The target is 50S ribosomal protein L13 from the Patescibacteria group.

Target sequence: MEKNKKTTSQKTIDASGRTLGRVASEVAYFLMGKNKASFERNVYTGNKVEVVNSSKLSITPKKLESLYHTRYSGIPGGLRILKGDETASKKGLKELIRLAVYKMLPSNKLRREMMKSLKIEN

Starting minibinder sequence: SRFRRKAIAYLIFAMNVRFGEEIEELREKYGVSSKEIYDELLRRLEENGIDYLEFYSAYLNEDDDLYWDLDDQIAEQMRKVIADLKAENQ

Co-folded model of the target and the binder:
Amino acid sequence: MEKNKKTTSQKTIDASGRTLGRVASEVAYFLMGKNKASFERNVYTGNKVEVVNSSKLSITPKKLESLYHTRYSGIPGGLRILKGDETASKKGLKELIRLAVYKMLPSNKLRREMMKSLKIEN
Amino acid sequence: SRFRRKAIAYLIFAMNVRFGEEIEELREKYGVSSKEIYDELLRRLEENGIDYLEFYSAYLNEDDDLYWDLDDQIAEQMRKVIADLKAENQ
Repeated sequence: MEKNKKTTSQKTIDASGRTLGRVASEVAYFLMGKNKASFERNVYTGNKVEVVNSSKLSITPKKLESLYHTRYSGIPGGLRILKGDETASKKGLKELIRLAVYKMLPSNKLRREMMKSLKIEN
Repeated sequence: SRFRRKAIAYLIFAMNVRFGEEIEELREKYGVSSKEIYDELLRRLEENGIDYLEFYSAYLNEDDDLYWDLDDQIAEQMRKVIADLKAENQ
């Protein structure tokens, strides 16, 4: 009777109306497998996480602007520059979540593997 | 060029996400502007042959292995820039 042994844990996290830090922390928690009784530090179990509604993330315009740092004199208006790139614009808040999650994961070889198990949808 | 401007804008965004607290500390406690931080970062990336144009291309093309490899190299330089600027402005 085989249950849960080969089953990859899957979790869907709804980003709508939630802050970046809370979403990224929850994503990292599940990617690391901390929700499992079999959790072991430095052991990757193939947990998968899907984030939905990333376009509805709760982030103030002031916070978003500060991330693009519009006062760098070499390229003023960084947010407007990136929004003008069709490909970069399409990836908008998905990329913000990806970077935030990566920052929160332990800095080791498993981090890149964990990121491969993350899917972010608008 | 326009692509270089976009690549630099993206670089700044990515590093602000990863090092925002450290950058704020440099500004508030050490009097180091974001311009000084990123001018120094860009100088070191160019000196060490770390291709931030390729970093932006990897992002656009969803080449994750290349993206994170370059991100790790850029972040290592950023950590050194932050440490050195703190030491110089004690």

All structures and effects on binding described here were inferred from computer predictions, not measured.

The first candidate changed Glu62 to Asp in a binder loop, a swap expected to raise affinity. Glu62 had packed against target Lys91 and formed a salt bridge with it. The shorter Asp kept only the bridge, and a few contacts elsewhere disappeared, so the contacts did not explain the gain. This became the running best.

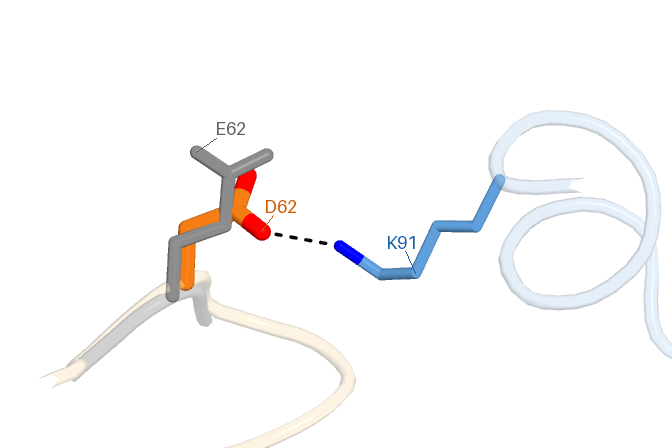
Glu62 to Asp beside target Lys91, with the old side chain gray, the new one orange and target residues blue. Here and below, any dashes link polar atoms that lie close in one sampled model; some don't hold up in repeat predictions, and the text doesn't count them.

The predicted effect of Arg18 to Glu, in the binder's first helix, was neutral. Arg18 had rested on target Tyr102, close to the like charge of target Arg111. Glu removed that repulsion and packed on target Leu99 instead, while the backbone hydrogen bond to target Lys103 persisted. Gains and losses may have cancelled, and the swap was not kept.

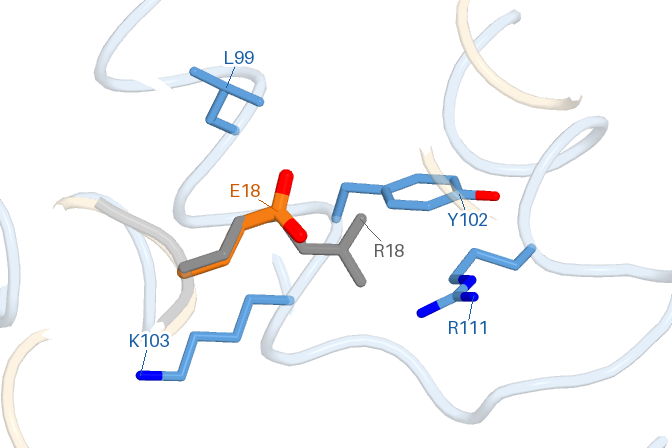
Arg18 to Glu near target Leu99, Tyr102, Lys103 and Arg111.

With Asp71 to His in the binder's fourth helix, the modelled complex bound far more tightly than the running best. Asp71 had only grazed target Tyr102, whereas His packed against it, as binder Asp72 now did too. A ring probably suited this aromatic surface better than a small carboxylate. His71 was carried forward.

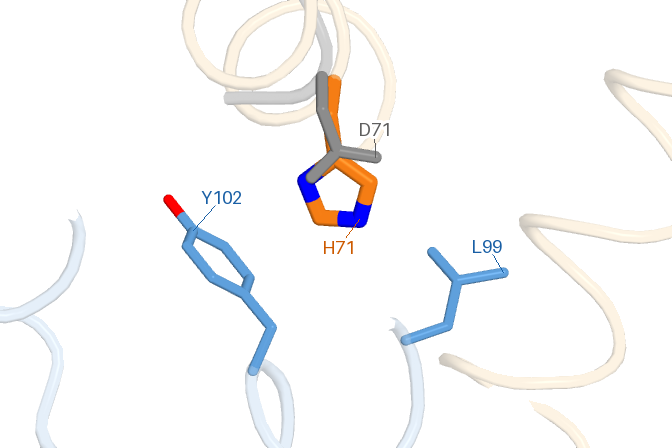
Asp71 to His near target Leu99 and Tyr102.

Lys35 to Glu in the binder's second helix was expected to leave affinity intact. Both side chains lay against target Tyr72, and Glu added a hydrogen bond to target Ser73. Either charge seemed acceptable here, and Lys35 stayed.

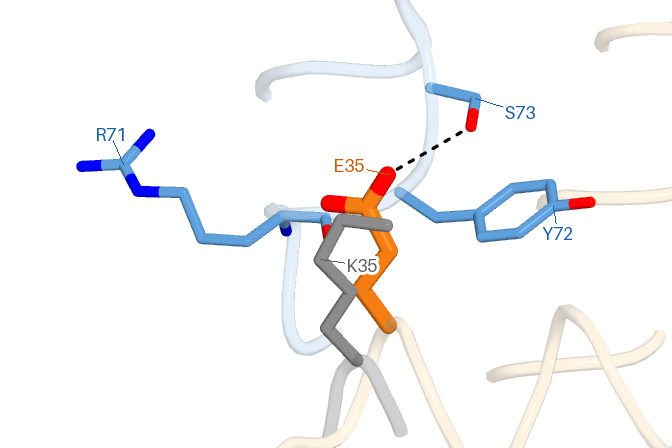
Lys35 to Glu near target Arg71, Tyr72 and Ser73.

The predicted effect of Asp72 to Tyr, in the binder's fourth helix, was severely detrimental. Asp72 had packed on and hydrogen-bonded to target Tyr102 while bridging to target Arg111 and Arg112. The variant could not be placed reliably, so its contacts were unknown, but a bulky neutral ring could not have supplied those salt bridges. It was discarded.

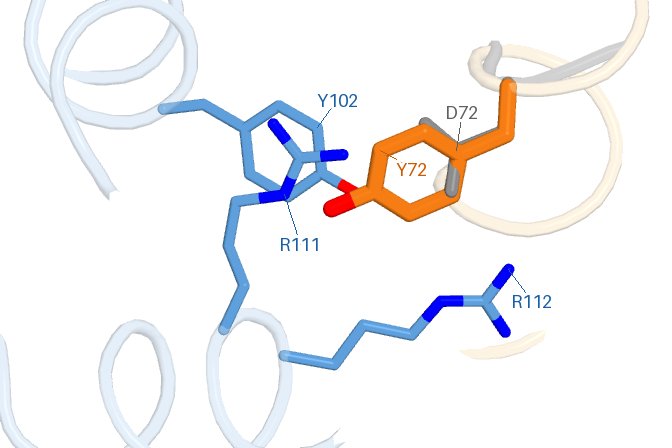
Asp72 to Tyr, overlaid on the earlier design's pose, near target Tyr102, Arg111 and Arg112.

A candidate combining Arg18 to Asn and Asp72 to Glu in the binder was predicted to bind less tightly than the running best. Asn18 kept the backbone hydrogen bond to target Lys103 but no longer packed against it. Glu72 still bonded to target Tyr102 and Arg112, but lost the Tyr102 packing and the Arg111 bridge. The longer acid may have fitted poorly, though either swap could have been responsible. Neither was kept.

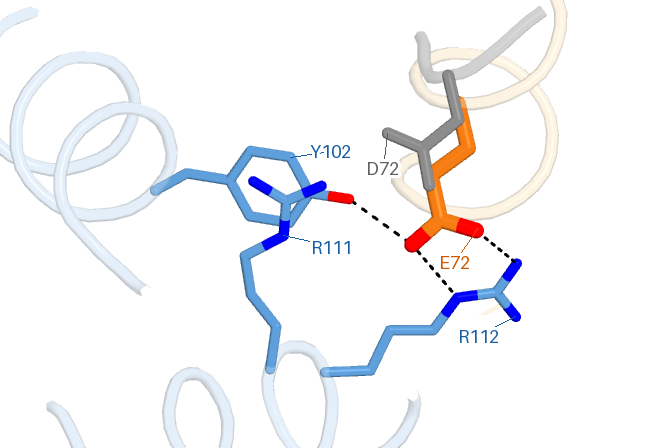
Asp72 to Glu near target Tyr102, Arg111 and Arg112.

Tyr10 to Phe together with Arg18 to Glu, both in the binder's first helix, was expected to raise affinity. Phe10 gave up the tyrosine's hydrogen bond to target Glu95 but kept the packing, and Glu18 held target Lys103 as Arg had. Binder Tyr67 also gained packing on Glu95, and binder Trp68 on target Arg98. Glu18 alone had been neutral, but in a design lacking His71, so the gain could not be assigned firmly to Phe10. Both swaps entered the running best.

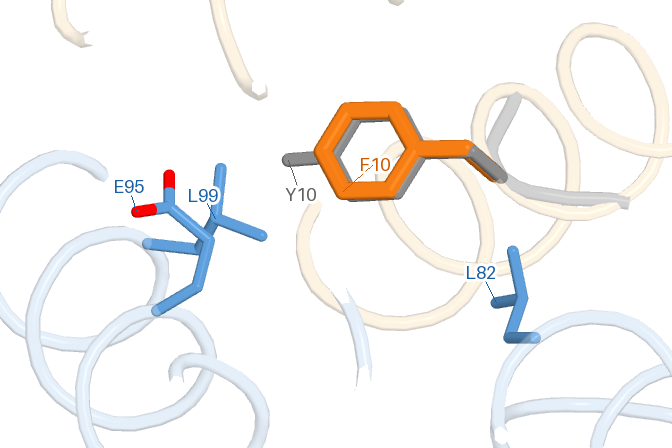
Tyr10 to Phe near target Leu82, Glu95 and Leu99.

The predicted effect of Glu46 to Lys, in the binder's second helix, was neutral. Neither residue made lasting contact with the target, which probably explained why reversing the charge mattered so little. Glu46 remained.

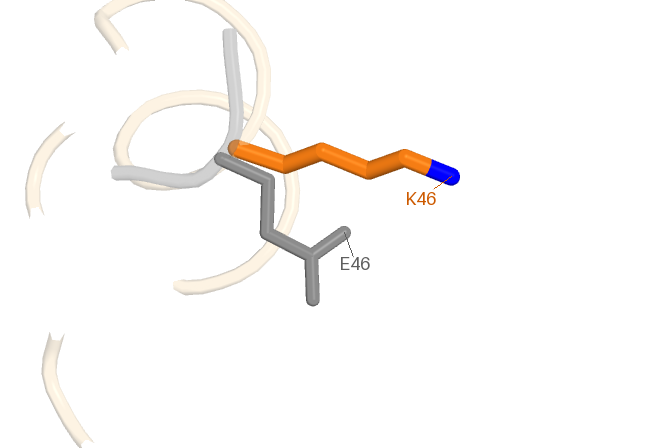
Glu46 to Lys, with no target residue close enough to draw.

With Val17 to Ile in the binder's first helix, the modelled complex bound less tightly than the running best. Ile packed on target Leu96 and Leu99 just as Val had, and added a backbone hydrogen bond to target Lys103. The contacts did not account for the loss, though the extra carbon may have crowded this hydrophobic patch. Val17 was retained.

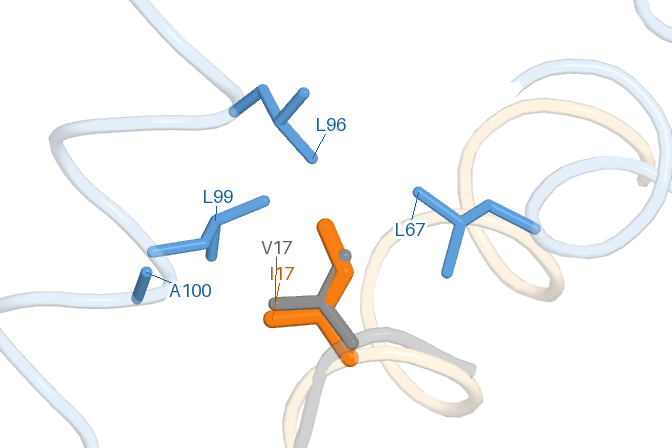
Val17 to Ile near target Leu67, Leu96, Leu99 and Ala100.

Ser34 to Asp in the binder's second helix was expected to leave affinity unchanged. Ser had scarcely reached target His69. Asp packed against it, hydrogen-bonded to it and formed a salt bridge with target Arg71, while the bridge from binder Asp65 to target Lys116 disappeared. The new contacts brought no net benefit, and the swap was dropped.

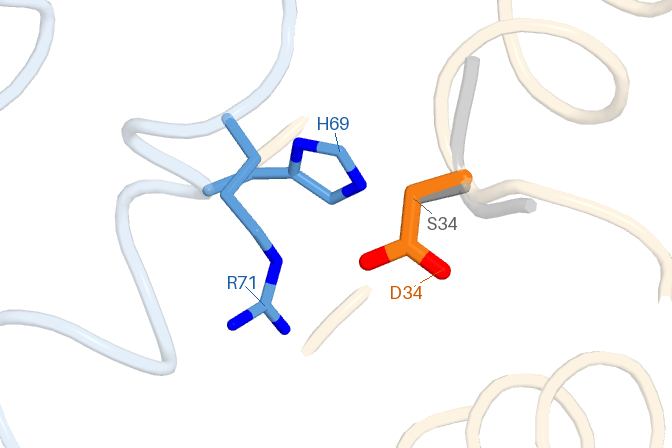
Ser34 to Asp near target His69 and Arg71.

The predicted effect of Glu18 to Lys, in the binder's first helix, was strongly detrimental. The backbone hydrogen bond to target Lys103 survived, but the packing against it did not. Repulsion between the lysines may have contributed, yet Arg had been tolerated here earlier, so charge alone was an incomplete explanation. Glu18 stayed.

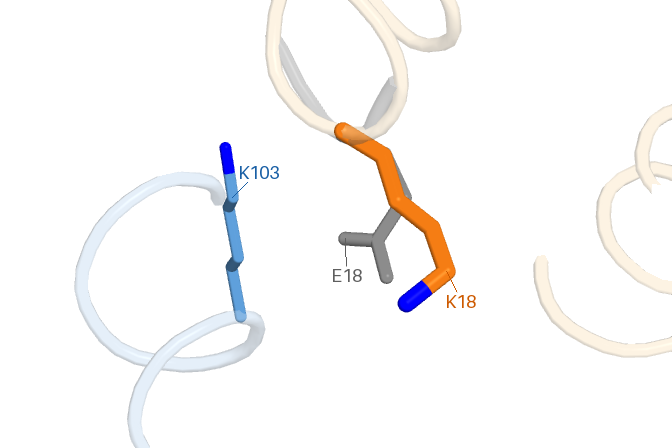
Glu18 to Lys beside target Lys103.

With Tyr67 to Lys in the binder's fourth helix, the modelled complex bound about as tightly as the running best. Tyr67 had packed on and hydrogen-bonded to target Glu95. Lys kept the packing and substituted a salt bridge, apparently an even trade, although some packing by the binder's first helix was lost. Tyr67 was kept.

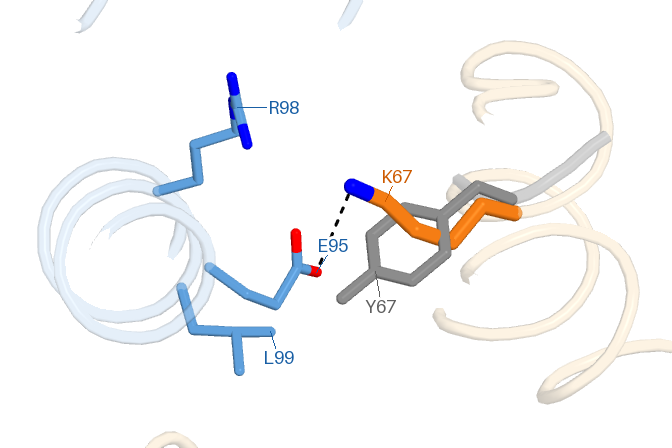
Tyr67 to Lys near target Glu95, Arg98 and Leu99.

Tyr67 to Asn in the binder was expected to lower affinity sharply. Asn lost both interactions with target Glu95 and found no stable replacement. Although it can donate hydrogen bonds, it was probably too short to span the gap. The running best stood.

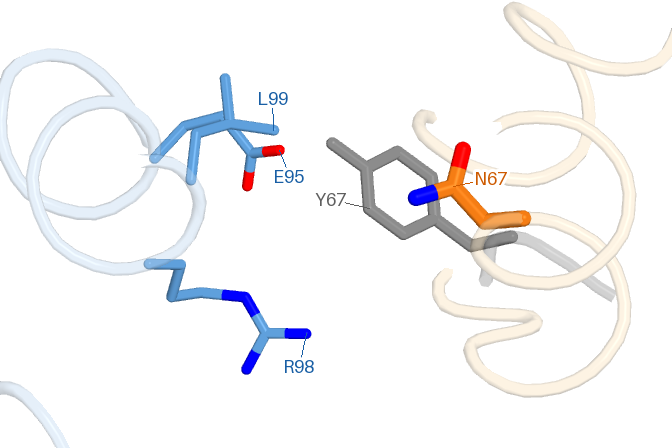
Tyr67 to Asn near target Glu95, Arg98 and Leu99.

The predicted effect of Asp39 to Glu with Leu42 to Arg, both in the binder's second helix, was neutral. Both original residues had packed on target Tyr72, and Asp39 had also hydrogen-bonded to it. Neither replacement held a lasting contact, suggesting that these interactions contributed little. The pair was not adopted.

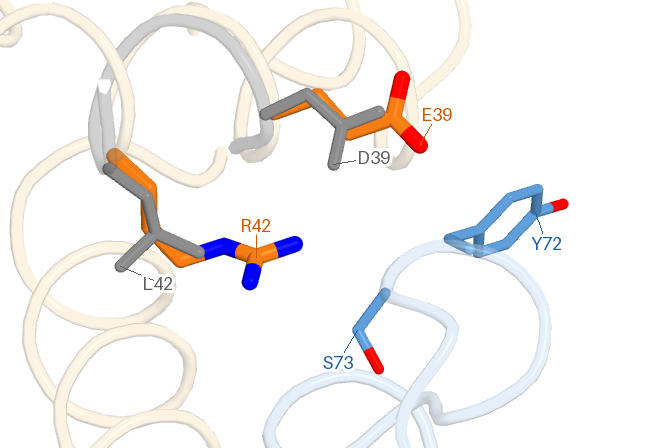
Asp39 to Glu and Leu42 to Arg near target Tyr72 and Ser73.

With Tyr67 to Ser in the binder, the modelled complex bound less tightly than the running best. Like Asn, Ser failed to engage target Glu95, again suggesting that a polar group needed enough reach. The contacts did not clearly explain why Ser cost less than Asn. Tyr67 remained.

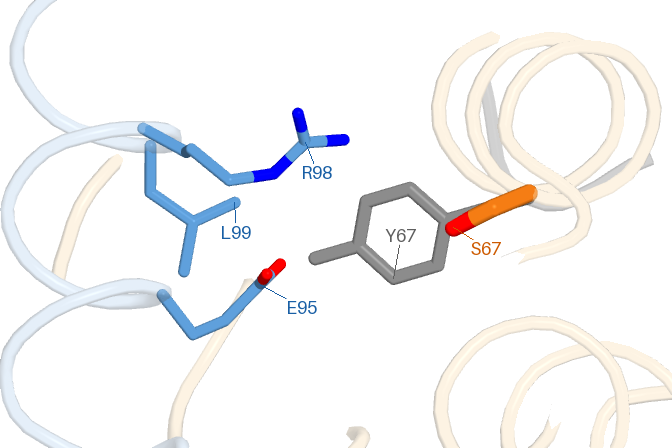
Tyr67 to Ser near target Glu95, Arg98 and Leu99.

Asp64 to Lys in the binder's fourth helix was expected to lower affinity greatly. Asp64 had formed a salt bridge with target Arg98, and the variant gave no trustworthy arrangement of the complex. Turning an attraction into a repulsion was the likely cause, and the swap was discarded.

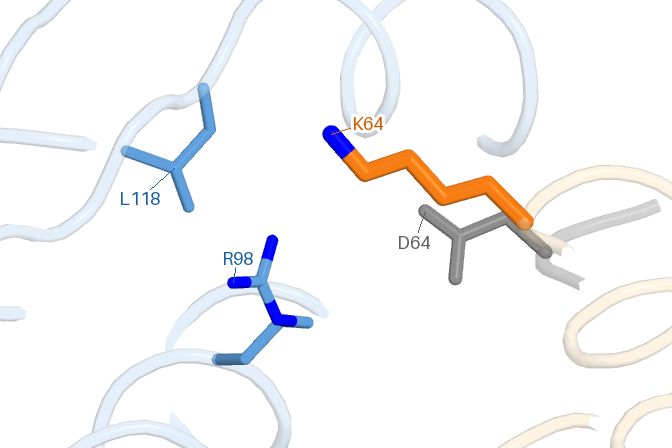
Asp64 to Lys near target Arg98 and Leu118.

The best design overall carried Tyr10 to Phe, Arg18 to Glu, Glu62 to Asp and Asp71 to His. Its interface was modelled with confidence, and it was predicted to bind far more tightly than the starting design.

Final sequence: SRFRRKAIAFLIFAMNVEFGEEIEELREKYGVSSKEIYDELLRRLEENGIDYLEFYSAYLNDDDDLYWDLHDQIAEQMRKVIADLKAENQ

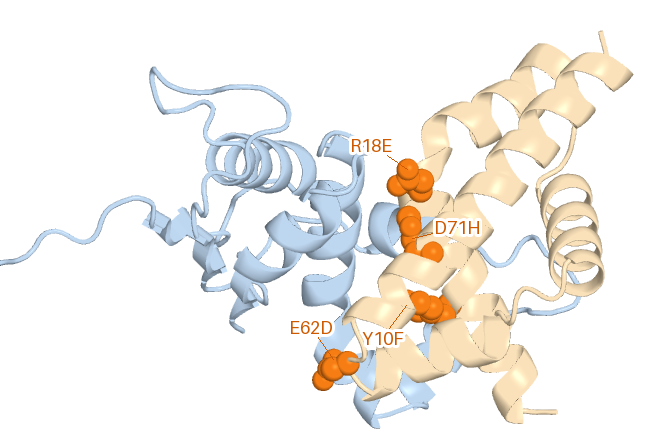
The final complex, with the target pale blue, the binder pale orange and the side chains changed from the start as orange spheres.

For this target, the predictions favored hydrophobic packing flanked by well-placed acids. Binder Phe13, Ala14, Val17 and Trp68 covered the surface around target Leu99. Of these only Val17 was varied, and it was preferred to the larger Ile. Binder position 71 favored a His ring against target Tyr102, and position 67 needed a long side chain, Tyr or Lys, that could reach target Glu95. Phe10 and Glu18 were favored as a pair.

The predictions also favored Asp at binder positions 62, 64 and 72, facing target Lys91, Arg98 and the Arg111 and Arg112 pair, respectively. They argued against Lys at binder positions 18 and 64, Tyr at 72 and short polar residues at 67. The binder's second helix tolerated every swap tried, whether contacts were gained or lost, and appeared to matter less than the first and fourth.